The starting design is a nanobody of 120 residues, and it has no well-defined position on its target, a hemerythrin-like domain-containing protein from Desulfuromonadia. All structures and binding effects described here come from computation, not experiment.

Target sequence: MPFVEWDTSFNTGITQFDEHHQHLVDLLNKTYDDYILGAPDDAFGAVLTGLIEYAGYHFDAEASWMREHSYPKLTEHLREHDSFVLKATRFQQDFQNGNVSISLDVLTFLKTWLKHHILESDADYGRFIRQAE

Starting nanobody: EVQLAESGGGLVEPGGSLRLSCAASGRTFSKTMFGWGRQAPGKQRELVATIYSKGATYYVDSVKGRFTISRDNAKNTVYLQMNSLKPEDTAVYYCNAPPLLGSGRWAESWGQGTQVTVSS

Structure prediction before any mutation:
């Protein structure tokens, strides 16, 4: 059973972002699978780096889209992005430096944050654009 | 800006192999993630493989175990090794890179594509 089970409630209705969200969920599930299988620290660190890289590009795409469409909650939305990037980058750096070990608590934080952000904050811009049309 | 040039496509028998190359220029290669997508006639473009800056990879299920994405930072080149090719793999294959943000719009870079044909 995957760590995050995808379903249609995750869809914002914007094809580009629905594809990005599926990719992020797949990366998180791979990170969890590697953890469960006892992957070496360097292999796990590489996957975590990939997750953070993809999240950053996804957030940049969302920011550009929200600006283009004058989404009224843009500033609040970007604060959520900034908070995630700060926390995830800190975890990545501490892990690479040997200061922390990966744990189920870290993976659960990533899962909870990602699900909440997609299902609430990203869904809101999906509702916004549908009403504007 | 990133410029992407694919090569290595061709006609191959089922079960055969091809290696696609993607030369990238116009930005710092070693810090960029890259991907390969493909588009079969009458179908939407689909991602098949991604390689991140630190070497982690992602594959869709239909190619997992048969395709290998790799990168050579010294040559600024991304590769897709395709083994055990099937007629279903027939498509135009495109190299992909994330956008260079400078215009305030997010837009991915794609190459012009290279045709792969697996004859039945």
């Amino acid at each position: 059973m995957p760590f995050v089970e995808w379903d249609t409630s995750f869809n914002t209705g914007i094809t580009q972002f629905d594809e990005h969200h599926q990719h992020l969920v797949d990366l998180l599930n791979k990170t969890y699978d590697d953890y469960i299988l006892g992957a070496p620290d360097d292999a796990f660190g590489a996957v975590l780096t990939g997750l953070i890289e993809y999240a950053g590009y996804h957030f940049d795409a969302e920011a550009s889209w929200m600006r283009e469409h004058s989404y009224p909650k843009l500033t609040e939305h970007l604060r959520e992005h900034d908070s995630f990037v700060l926390k995830a980058t800190r975890f990545q750096q501490d892990f690479q430096n040997g200061n922390v070990s990966i744990s189920l608590d870290v993976l659960t934080f990533l899962k909870t944050w990602l699900k909440h952000h997609i299902l609430e904050s990203d869904a809101d811009y999906g509702r916004f654009i549908r009403q504007a049309e | 800006e990133v410029q992407l040039a694919e090569s290595g496509g061709g006609l191959v028998e089922p079960g055969g192999s091809l290696r696609l190359s993607c030369a990238a220029s116009g930005r710092t290669f070693s810090k960029t993630m890259f991907g390969w997508g493909r588009q079969a006639p009458g179908k939407q473009r689909e991602l098949v493989a991604t390689i991140y800056s630190k070497g982690a990879t992602y594959y869709v299920d239909s190619v997992k175990g048969r395709f290998t994405i790799s990168r050579d930072n010294a040559k600024n080149t991304v590769y897709l090794q395709m083994n055990s090719l099937k007629p279903e793999d027939t498509a135009v294959y495109y190299c992909n890179a994330p956008p260079l943000l400078g215009s305030g719009r997010w837009a991915e870079s794609w190459g012009q594509g290279t045709q792969v044909t697996v004859s039945s």

Residues are numbered sequentially along each chain, without an antibody numbering scheme. Each variant is made from the best design so far, called the template, and compared with it.

## Variant 1: S53H

S53H is predicted to impair binding. It puts a bulky imidazole ring in place of a small hydroxyl group in the binder's CDR2 loop. Neither design docks reliably, so no contact explains the result, and the starting design remains the template.

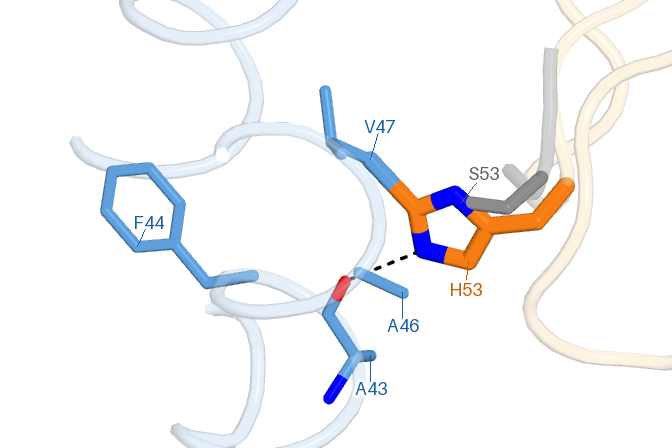
S53H near target Ala43, Phe44, Ala46 and Val47, with the old binder laid onto the new pose, the old side chain gray, the new one orange and target residues blue. The close-ups each come from a single predicted structure, whose polar contacts are dashed; the text counts only contacts that most of the models share.

## Variant 2: S53L

With S53L, computed binding goes down. Leucine makes the same position larger and hydrophobic, but the pose is still too uncertain to show why that hurts. Serine stays.

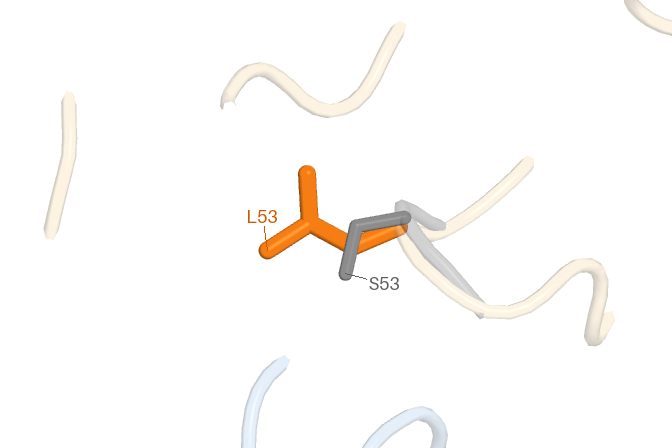
S53L, with the old binder laid onto the new pose and no target residue near enough to draw.

## Variant 3: S53T+Y58Q

S53T+Y58Q scores below the template. Threonine adds a methyl group at binder position 53, while glutamine removes an aromatic ring farther along CDR2. The placement remains unresolved, neither replacement can be singled out, and both are dropped.

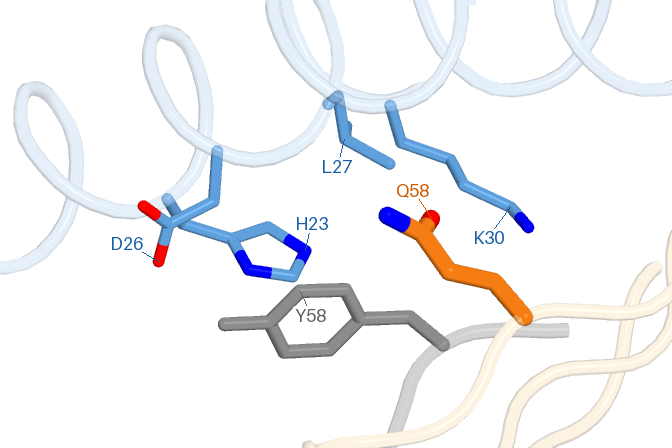
Y58Q with target His23, Asp26, Leu27 and Lys30.

## Variant 4: Y58N+W106K

The Y58N+W106K variant is predicted to bind worse. Aromatic side chains in CDR2 and CDR3 give way to a small amide and a flexible positive charge. There is no dependable pose to interpret, and the template is unchanged.

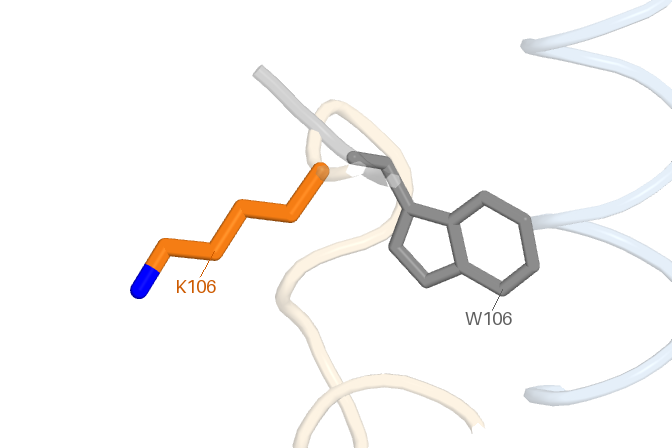
W106K, with the old binder laid onto the new pose and no target residue within drawing range.

## Variant 5: M33D+Y52F

Under M33D+Y52F, the modelled interface deteriorates. CDR1 trades a hydrophobic methionine for a negative charge, and CDR2 loses a tyrosine hydroxyl. The docking again offers no explanation, and neither is kept.

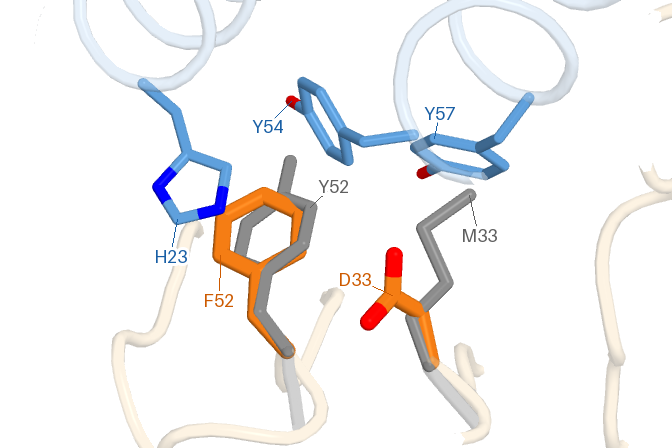
M33D+Y52F by target His23, Tyr54 and Tyr57, with the old binder laid onto the new pose.

## Variant 6: M33L

M33L lowers computed binding. Leucine is hydrophobic like methionine, though branched and less flexible, so shape may matter here. No reliable contacts support that inference, and the binder keeps Met33.

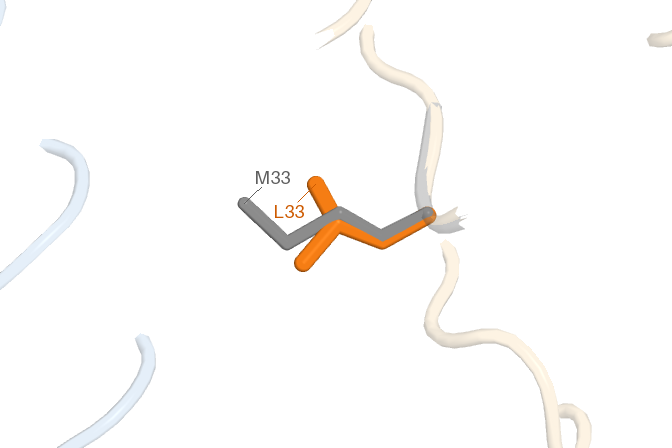
M33L, with the old binder laid onto the new pose and no target residue close enough to show.

## Variant 7: P98I+W106S

With P98I+W106S, the modelled interface improves. The nanobody now adopts a defined pose, in which Ile98 of CDR3 rests against target Tyr57 and Ser106 just grazes that residue. An aliphatic side chain suits an aromatic ring, and removing proline may also let the loop rearrange. The replacements arrive together, so neither can take the credit. This variant becomes the template.

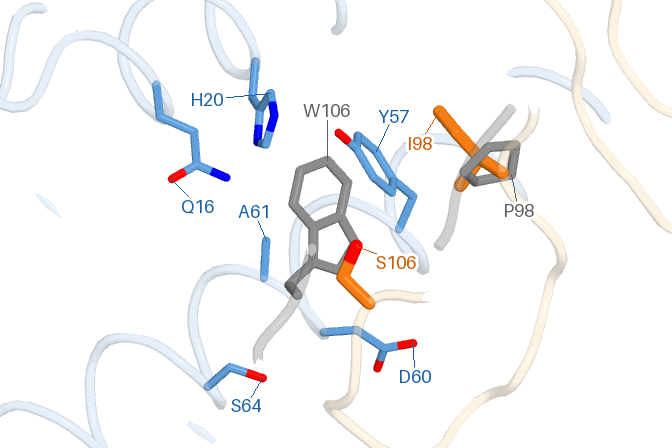
P98I+W106S among target residues including Tyr57, Asp60, Ala61 and Ser64.

## Variant 8: S103N

S103N leaves computed binding about the same. The binder's Ser103, in CDR3, has no persistent contact with the target, and asparagine only brushes target Asp60. The position seems peripheral, and the template retains serine.

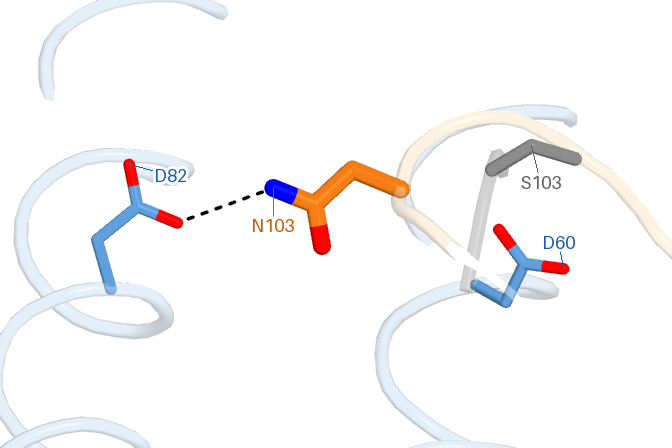
S103N with target Asp60 and Asp82.

## Variant 9: S53E+S106D

S53E+S106D scores far below the template. Before the change, binder Ser53 hydrogen-bonds to target Glu53, partly through the backbone, and binder Ser106 lightly touches target Tyr57. Afterward the defined pose is gone. Both replacements bring negative charge toward a helix bearing Glu53 and Asp60, so repulsion is plausible, though their effects cannot be separated. Both are discarded.

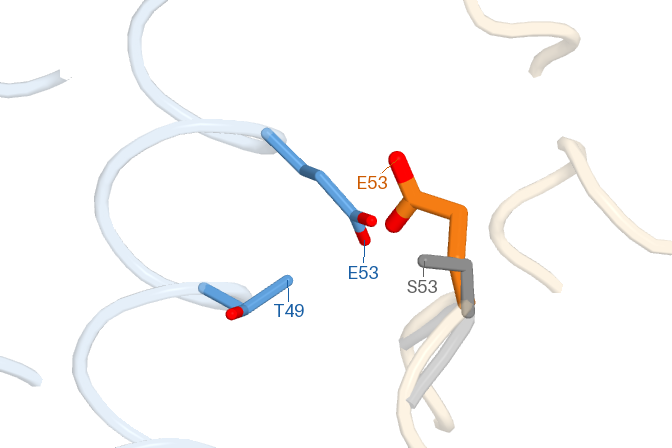
S53E beside target Thr49 and Glu53, with the variant laid onto the earlier design's pose.

## Variant 10: S53P+A56I

For S53P+A56I, computed binding falls steeply. In the template, binder Ser53 bonds to target Glu53 while binder Ala56 nestles against target Ala46 and Val47; the variant no longer docks convincingly. Proline has neither a hydroxyl nor a backbone NH to donate a hydrogen bond, and isoleucine may crowd the space alanine fills. Either could be responsible, and the template stands.

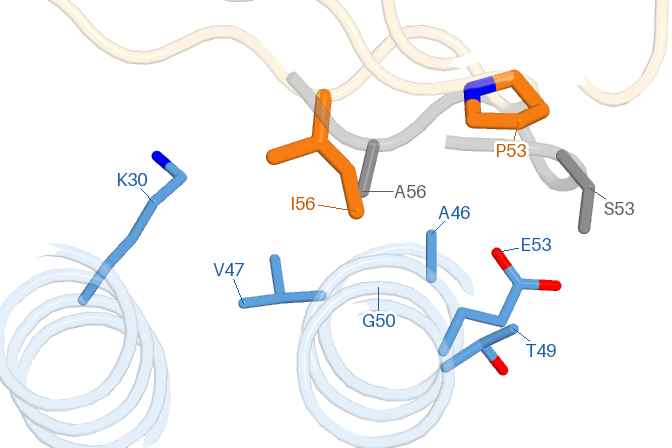
S53P+A56I with target residues including Ala46, Val47, Thr49 and Glu53.

## Variant 11: S53N

The S53N variant is predicted to bind far worse. Asparagine can form hydrogen bonds, yet the pose that pairs binder Ser53 with target Glu53 does not survive. Polarity alone appears insufficient. Every variant that changes this position has fared worse, suggesting that serine's small size and bonding geometry both matter, and it stays.

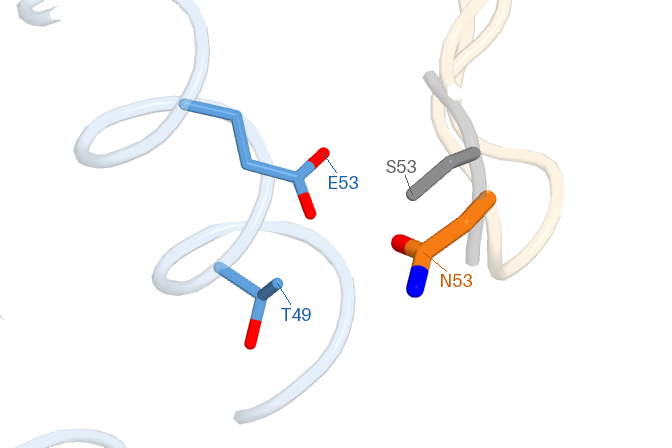
S53N next to target Thr49 and Glu53.

## Variant 12: Y52N

Y52N is predicted to impair binding severely. The binder's Tyr52 hydrogen-bonds to target His23 and lies against target Leu27, Gly50, Glu53 and Tyr54, spanning neighboring helices. With asparagine, the placement becomes uncertain. A short amide probably cannot supply both the ring's surface and the hydroxyl's reach, so tyrosine is retained.

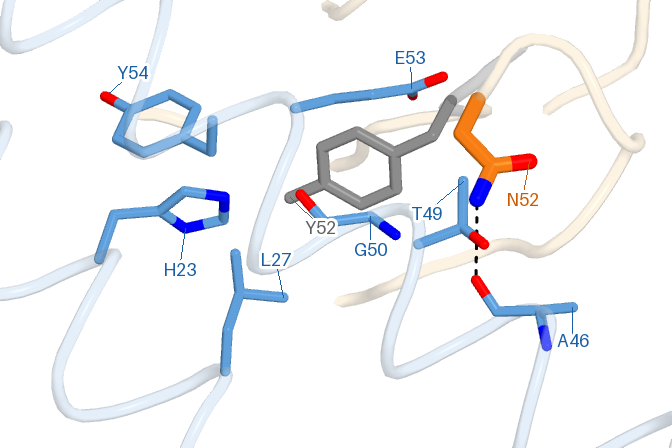
Y52N amid target residues including His23, Leu27, Gly50, Glu53 and Tyr54.

## Variant 13: I98V+G102S

I98V+G102S scores above the template. The smaller Val98 still sits against target Tyr57, and binder position 102 makes no lasting contact as either glycine or serine. Elsewhere, binder Met33 loses its contact with target Glu53. These contacts do not explain the gain; valine might fit more comfortably, or serine might restrain CDR3. Both replacements pass into the new template.

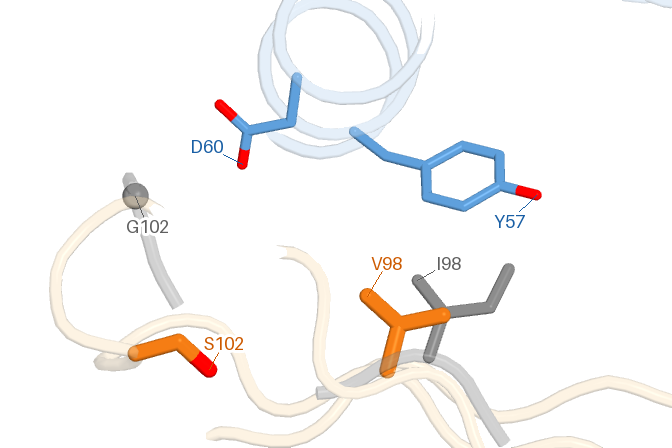
I98V+G102S with target Tyr57 and Asp60.

## Variant 14: A56G+E108D

The modelled interface deteriorates sharply with A56G+E108D. Binder Ala56 leans on target Ala46 and Val47, whereas glycine only skims Ala46. In CDR3, Glu108 both touches target Tyr57 and hydrogen-bonds to it, while the shorter aspartate keeps the contact but loses the bond. Each replacement removes a carbon and apparently some necessary reach, but their shares of the loss are unknown. Neither is carried forward.

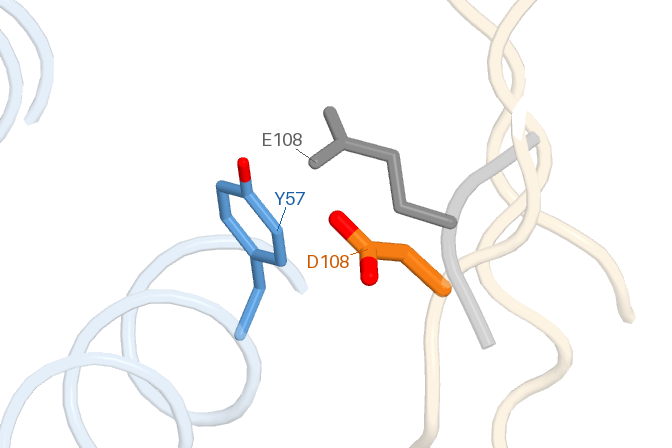
E108D beside target Tyr57.

## Variant 15: Y58N

With Y58N alone, computed binding goes down by a wide margin. The binder's Tyr58 covers target His23, Asp26 and Leu27 and hydrogen-bonds to Asp26, while the asparagine variant has no settled pose. Glutamine and asparagine also featured here in the earlier unfavorable pairs, which fits a need for a broad ring with a polar tip. Tyr58 remains.

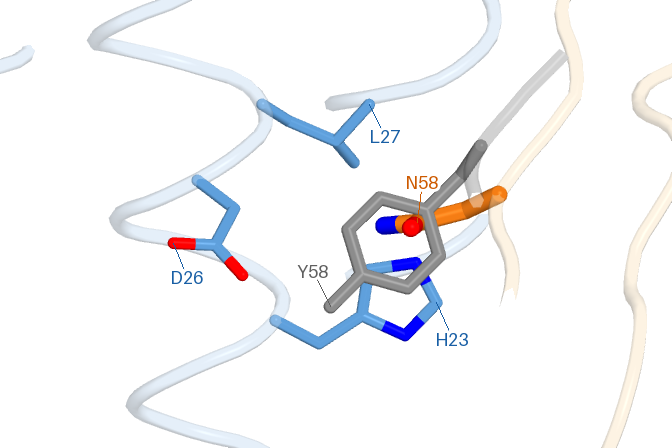
Y58N with target His23, Asp26 and Leu27.

## Variant 16: S106W

S106W is predicted to improve binding greatly. Binder Ser106 makes only glancing contact with target Tyr57 and Asp60. Tryptophan spreads across target Glu53, Gly56 and Tyr57 and forms a backbone hydrogen bond with Asp60. Binder Met33 regains its contact with target Glu53, while binder Leu100 loses its own.

Glycine's lack of a side chain likely leaves room for the flat indole to lie on the target helix. This replacement is kept, and it restores the tryptophan removed in variant 7, showing that a favorable pair can include a change worth undoing later.

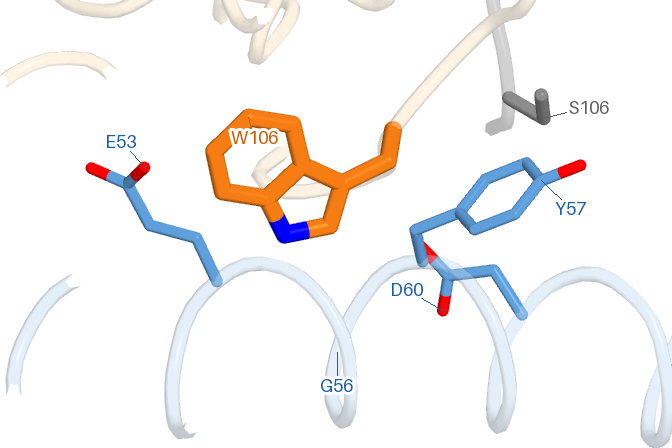
S106W with target Glu53, Gly56, Tyr57 and Asp60.

## What the target asks of a binder

Variant 16 is the best design overall. It has a well-defined modelled interface and is predicted to bind far better than the start, from which it differs only by P98V+G102S.

Final nanobody: EVQLAESGGGLVEPGGSLRLSCAASGRTFSKTMFGWGRQAPGKQRELVATIYSKGATYYVDSVKGRFTISRDNAKNTVYLQMNSLKPEDTAVYYCNAVPLLSSGRWAESWGQGTQVTVSS

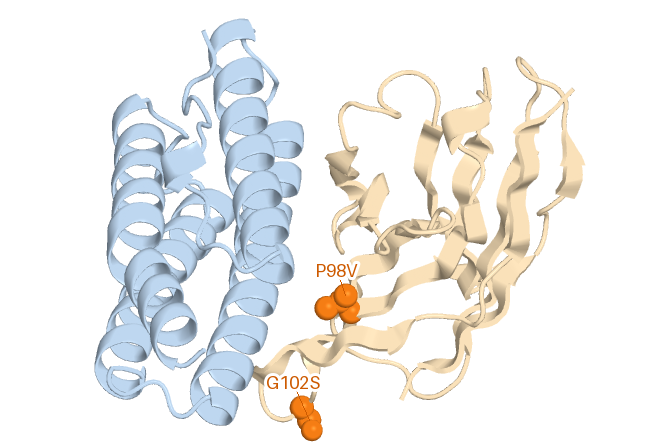
The final complex, with the target pale blue, the binder pale orange and side chains that differ from the start as orange spheres.

The predictions favor a binder that lays aromatic rings over this helical face and reaches its polar groups with side chains of matching length. In CDR2, Tyr52 and Tyr58 combine packing with hydrogen bonds to target His23 and Asp26, respectively, and serine suits binder position 53, opposite target Glu53. Alanine at binder position 56 fits target Ala46 and Val47, although it is never varied alone.

Around target Tyr57, the predictions favor tryptophan at binder position 106, a compact aliphatic residue at 98, methionine at 33 and glutamate at 108, with the evidence for 98 and 108 coming from paired replacements. Binder positions 102 and 103 contribute little direct contact. Binder Arg105 lies near the like-charged target Arg67, a possible liability that remains untested.

The changes to avoid, by these predictions, are shrinking the aromatic anchors, enlarging binder Ser53 and, more tentatively, adding negative charge near target Glu53 and Asp60.